Researcher: How does a nanobody grip a surface where greasy strand residues lie beside acidic loops? The target is a YhcH/YjgK/YiaL family protein from the Bacteroidota/Chlorobiota group.

Its sequence is: MTFLGGHDLTTLEAGRHDIDGDRLYAIVADDSARDDVNPLEAHRAYIDVQLAVTGSFPVLWRPLETCTMLRADYAADSDIILYDDMPSSLILLEPGTALVLHPNDAHAPQPPDVAVRKIVFKVSVKL

The starting binder, numbered sequentially rather than by an antibody scheme, is: DVQLQASGGGSVQAGGSLRLSCVASQNIPPNVLMGWYRQVPGSQRERVALIQNDLAAYAGSVEGRFTISRDNAKNSIYLQMNNLKPEDSAVYYCRANARGIYWGQGTQVTVSS

Folding the sequences together gives this model.
């Protein structure tokens, strides 16, 4: 990916970076430890590609078609629907790997234990 | 408040095995995320293994060698460490994320070549 090859990911400014307008953008975030457990979420308009730049964090996962315990109905302004279902997989996302989350992937990135830098690429499902 | 007591560290030759134990002071519901972490002096503490319900995840450096497990009747989680390498030498900590972050005291693991 040209964006990854053209930048030092550890020194990018936090926040949104447009790559191709709303079709493709990146969110650079510096997270710190929290004591929350995030619920499963899904997106309809975008595919997420999540990377850990520094550190690692857990991600919970479940196939959306198996989710039955609606927590919050879809909100178009945030592109988020929430579920209270128990996860079916637990993934530790580490530097050097990417997690691709399609709209049918309900997922819950969990707070890190130590400070992490992560990038979420948002890839529009529309062309 | 939850108190966590980690034990089972020690010295072992490379290729050996150790089993760490972490006992909680009270029942911890199975949906609470728990784990084992390790730290070498001068470095950040790193995740080694996580467990939630019946689901486990591992750092790539230990996958296939370490196994995390839970015994709810004993309020305990365990880390079975097989085929130990000198780079596994560290202080190991257990952690629970249960309406707050709770850490156990560390237990030293030393692997000699």

Modeller: It has to cover nonpolar side chains while accommodating the charges. Every structure and binding effect here is computed, not measured. Each candidate mutates the baseline, the best binder so far.

Researcher: Take L to H at position 55 and Y to N at 58, in CDR2. L55 lies against target residues P87 to L90, and Y58 grazes target L92 and E94. What would you anticipate?

Modeller: A large predicted decline. No reliable pose emerges, so neither mutation can be singled out.

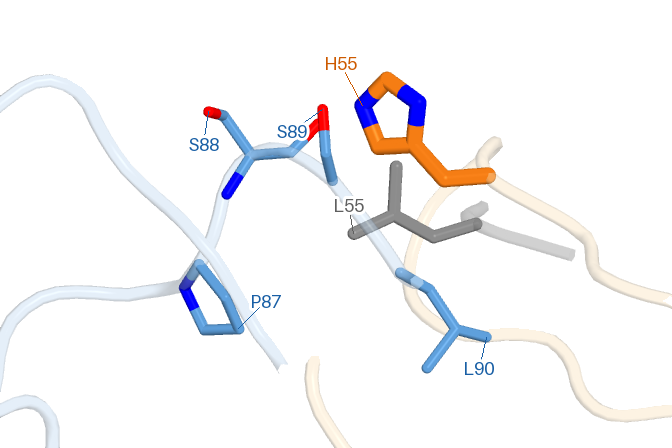
L to H at position 55 beside target P87 to L90, with old side chains gray, new ones orange and target residues blue. Each close-up shows one of several predicted models, with close polar atoms joined by dashes; the discussion ignores those that don't recur across predictions.

Researcher: Estimate the effect of A to T at position 56, which grazes target L90, with Y to H at 58.

Modeller: Binding likely improves, and both join the baseline. T56 still grazes L90, H58 brushes only L92, and binder Q44 gains target V114. These small shifts don't clearly explain it.

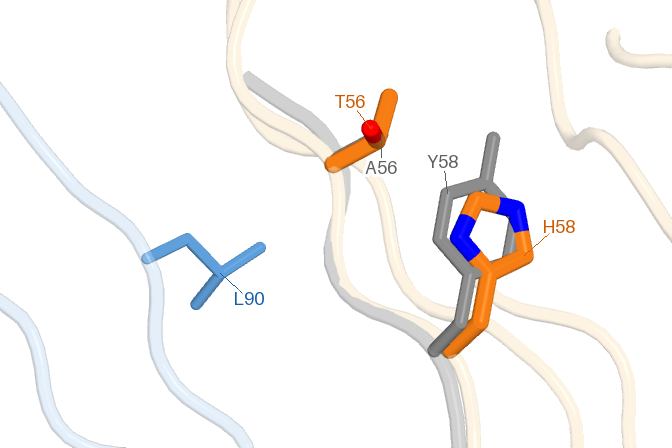
A to T at position 56 and Y to H at 58, with target L90.

Researcher: Does L to I at both positions 50 and 55 destabilize the association? L50 rests on target P58, and L55 on P87 to L90.

Modeller: Yes, severely, in the prediction. With no dependable pose, the cause is unresolved.

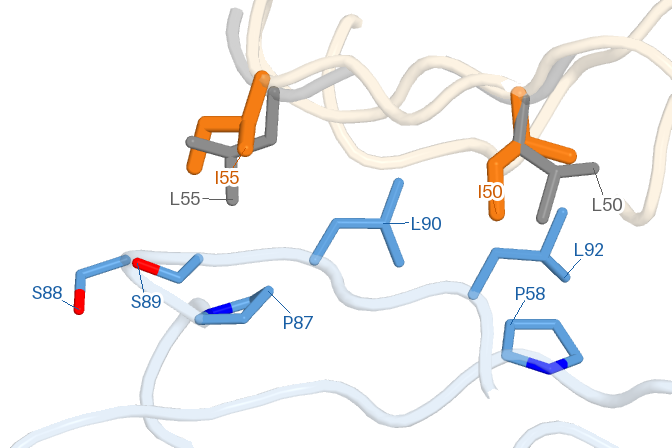
L to I at positions 50 and 55, with target P58 and P87 to L90.

Researcher: Q52 in CDR2 touches target L60. Is binding better after Q to Y at position 52?

Modeller: Predicted better, yes, and we keep it. Y52 reaches target P87 as well as L60, probably because a broad ring covers these nonpolar residues well.

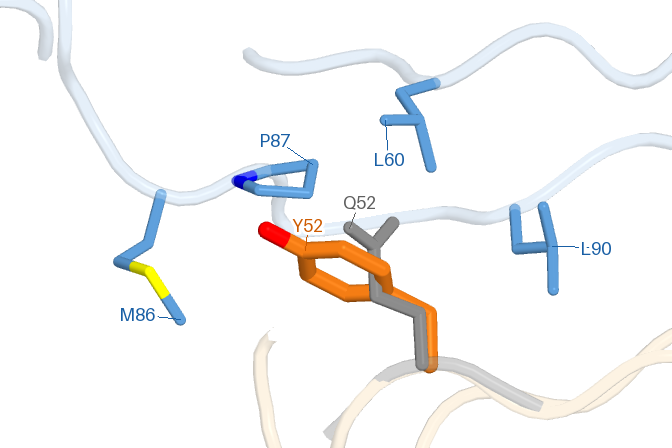
Q to Y at position 52, near target L60 and P87.

Researcher: What would you expect from Y to F at position 52, on that same pair?

Modeller: Essentially no predicted change, so Y stays. F keeps both contacts, suggesting the hydroxyl adds little.

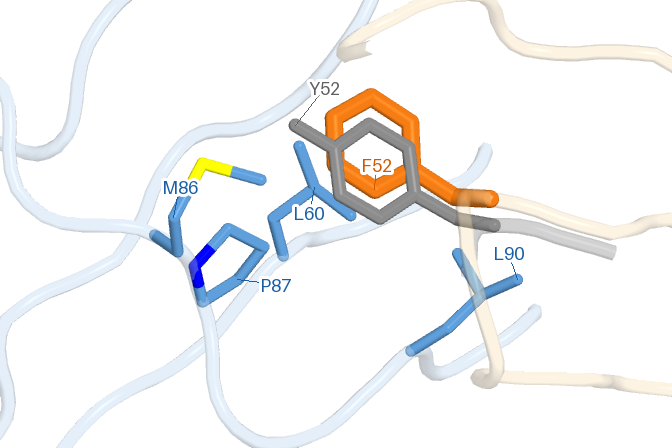
Y to F at position 52, near target L60 and P87.

Researcher: Does L to I at position 55 alone, against target P87 to L90, help, hurt or maintain binding?

Modeller: It likely hurts. I55 touches the same four residues, so the contacts leave this unexplained.

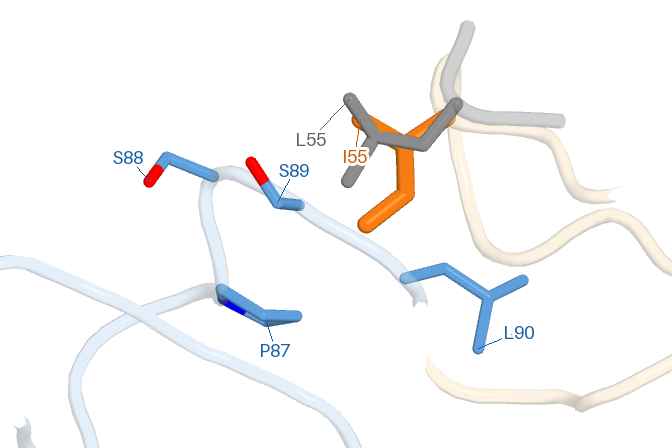
L to I at position 55, along target P87 to L90.

Researcher: In CDR1, P30 has no lasting contact and L33 skims target P58 and L90. Does P to T at position 30 with L to F at 33 weaken the association?

Modeller: No, it is predicted to strengthen, and both carry forward. T30 makes no stable contact, while F33 nestles against target V37, P58, L60, L90 and Q110. Binder Y52 gains V37, and binder G100 forms a backbone hydrogen bond to target D35 as binder I101 leaves it. The ring plausibly fills a mostly nonpolar patch, though its contribution isn't isolated.

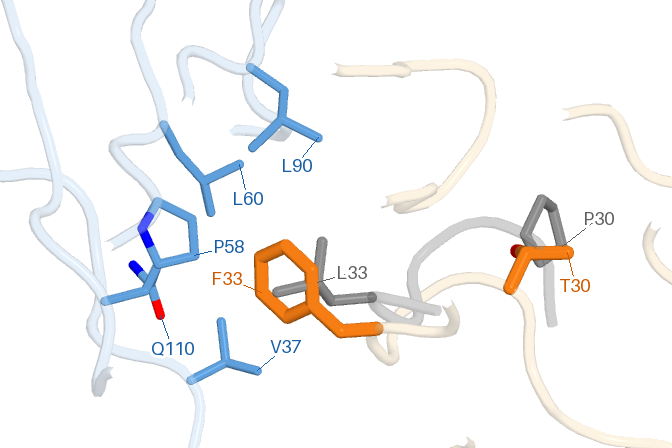
L to F at position 33 and P to T at 30, with target V37, P58, L60, L90 and Q110.

Researcher: Is binding better after A to D at position 59 and G to E at 100? A59 brushes target L92 and E94, and G100, in CDR3, has that bond to D35.

Modeller: No, it is predicted to be worse. D59 sits near the like-charged E94, and E100 loses the bond. Either could be responsible.

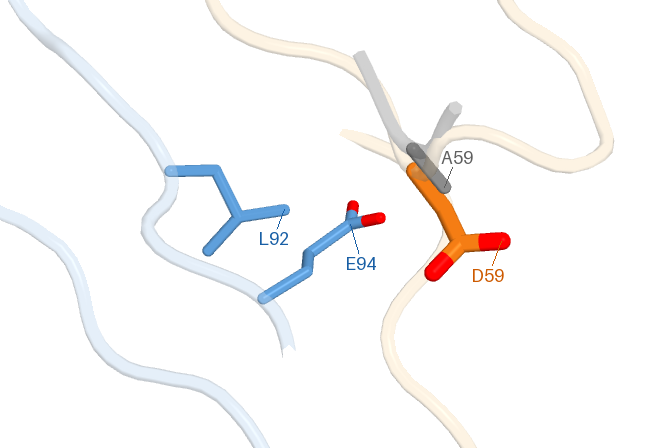
A to D at position 59, near target L92 and E94.

Researcher: With Y52 now touching target V37, L60 and P87, what do you anticipate from Y to F at position 52?

Modeller: Again, essentially no predicted change, and Y remains. All three contacts persist, although binder N97 eases off target D35.

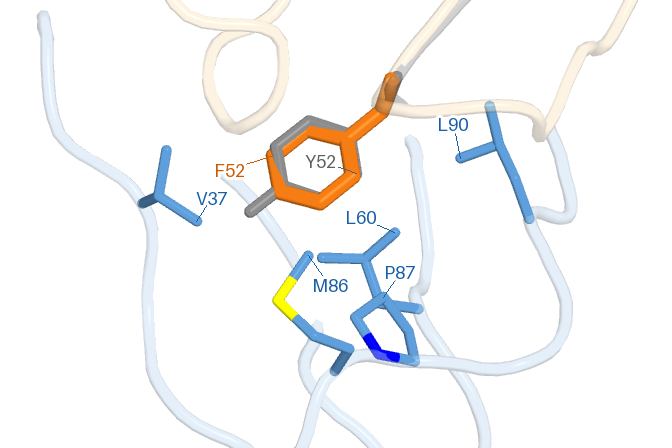
Y to F at position 52, with target V37, L60 and P87.

Researcher: Estimate H to M at position 58 with A to Y at 59. Both old residues graze target L92, and A59 also E94.

Modeller: They likely impair binding. M58 skims L92 and E94, and Y59 settles on L92, but binder R47 loses L92. At target D35, binder I101 returns and G100's bond goes. The new packing may simply displace existing contacts.

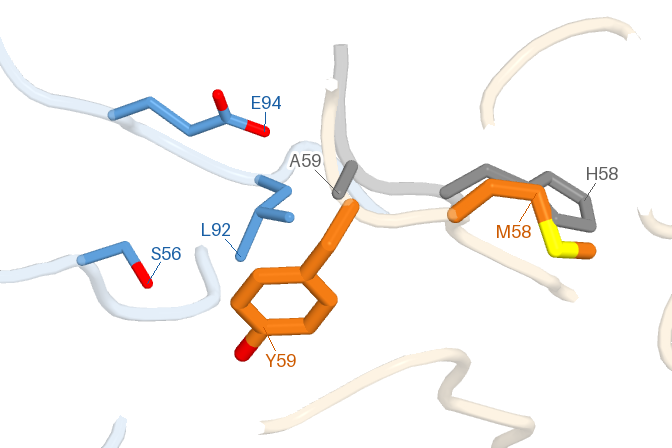
H to M at position 58 and A to Y at 59, near target L92 and E94.

Researcher: Is the association less stable with Y to V at position 52 and R to Y at 95? Y52 covers its three partners, and R95, in CDR3, forms a salt bridge with target D113.

Modeller: Yes, less stable in the model. V52 only grazes target L60 and L90, and binder F33 loses target V37. Y95 touches D113 but cannot pair with its charge. Both mutations could contribute.

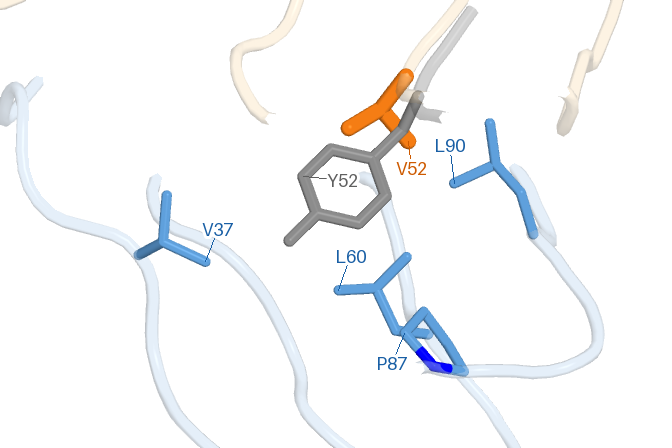
Y to V at position 52, with target V37, L60, P87 and L90.

Researcher: Is binding better after L to T at position 55, along target P87 to L90?

Modeller: Predicted better, yes, and T55 enters the baseline. It keeps all four contacts, while binder R47 loses target L92 and binder N97 and G100 loosen from target D35. A small polar side chain may suit this serine-containing stretch better than L or I, though the contacts don't establish that.

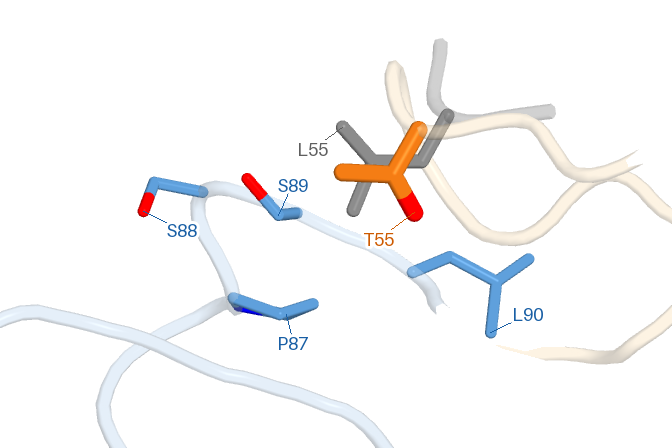
L to T at position 55, along target P87 to L90.

Researcher: What would you expect from Y to L at position 52, against target V37, L60 and P87?

Modeller: A predicted decline. L52 retains only L60, suggesting that greasiness cannot replace a ring's reach.

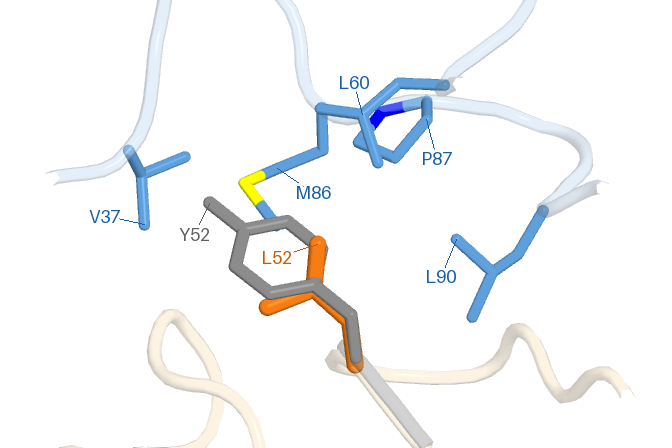
Y to L at position 52, with target V37, L60 and P87.

Researcher: Estimate that same mutation combined with I to Y at position 51, where I51 brushes target L90.

Modeller: It likely impairs binding greatly. L52 again holds only L60, and Y51 has no lasting contact. Binder T55 loses L90, and binder R47 gains packing on target L92 and D113 but loses its hydrogen bond to the target S56 backbone. The drop exceeds that from L52 alone, so Y51 probably adds harm, perhaps by distorting CDR2.

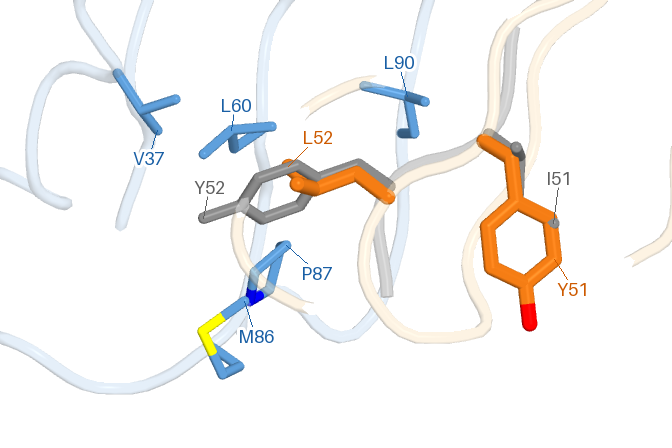
I to Y at position 51 and Y to L at 52, with target V37, L60, P87 and L90.

Researcher: T56 skims target L90. Does T to F at position 56 destabilize the association?

Modeller: No, predicted stability is about the same, so T stays. Binder N97 regains target D35, but F56 still only skims L90, apparently finding little to cover.

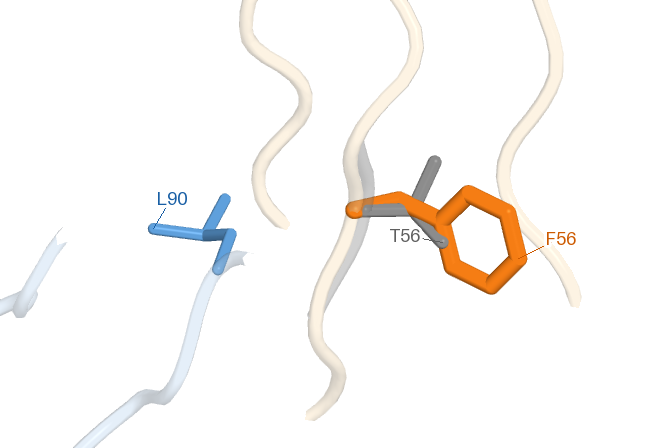
T to F at position 56, beside target L90.

Researcher: Is binding better after R to N at position 95, the salt-bridge partner of target D113?

Modeller: No, it is predicted to be far worse. Short, neutral N95 loses D113, and packing by binder R47 on target L92 and binder N97 on target D35 doesn't compensate. The charge pair appears important.

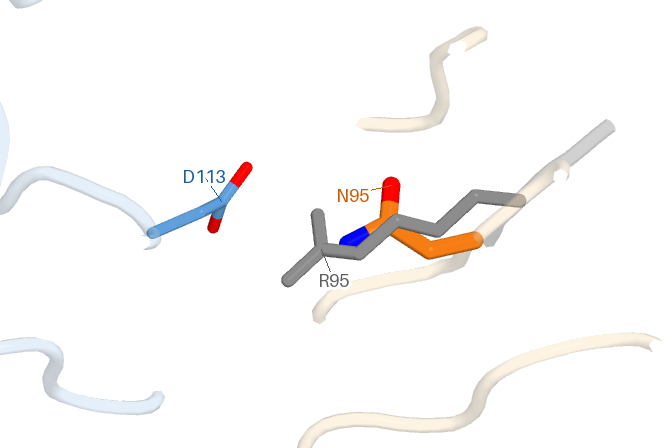
R to N at position 95, with target D113.

Researcher: What do you anticipate from F to S at position 33 with L to I at 50? F33 covers five target residues, including P58, which L50 also touches.

Modeller: A large predicted decline, without a trustworthy pose. Losing the ring could be costly, but I50 appears in both this and an earlier steep drop and is never tested alone.

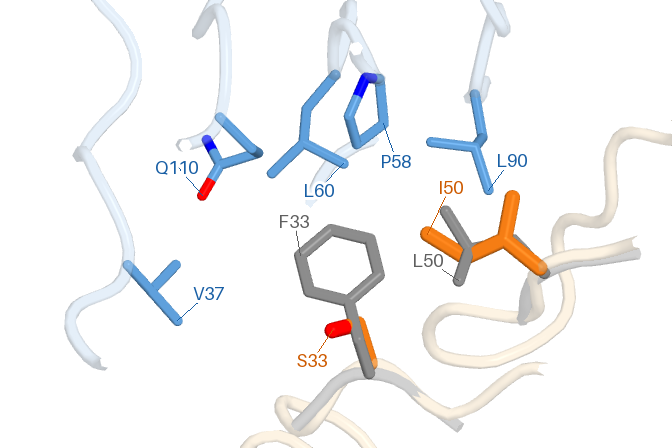
F to S at position 33 and L to I at 50, with target V37, P58, L60, L90 and Q110.

Researcher: Estimate N to E at position 97 in CDR3, where N97 grazes target R34 and D35.

Modeller: It likely impairs binding. E97 lies against D35, so acid meeting acid is a plausible cause.

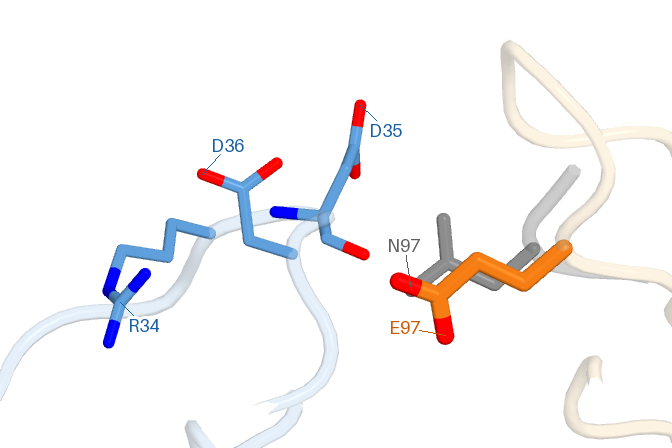
N to E at position 97, near target R34, D35 and D36.

Researcher: Which design comes out best?

Modeller: The baseline carrying T30, F33, Y52, T55, T56 and H58. It is predicted to bind far better than the start, with a confidently modelled interface.

Its sequence is: DVQLQASGGGSVQAGGSLRLSCVASQNIPTNVFMGWYRQVPGSQRERVALIYNDTTAHAGSVEGRFTISRDNAKNSIYLQMNNLKPEDSAVYYCRANARGIYWGQGTQVTVSS

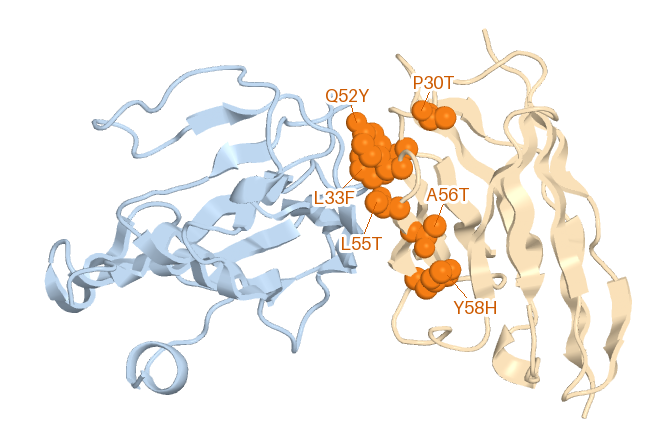
The final complex, with the target pale blue, the binder pale orange and side chains differing from the start as orange spheres.

Researcher: What does this target want from a binder?

Modeller: The predictions favor aromatic cover for the target patch around V37, P58, L60, P87 and L90, supplied by binder F33 and by Y or F at 52. They favor T over L or I at 55, and R at 95 to pair with target D113. Binder Y37 and R47 also engage D113, while L50 rests on target P58, A57 on target L90 and I91, and G60's backbone bonds to target E94. Position 56 accepts T or F.

They argue against smaller aliphatic residues at 52, Y at 51 and acid at 97. Acids at 59 and 100 and I at 50 also look risky, though that evidence comes only from paired mutations.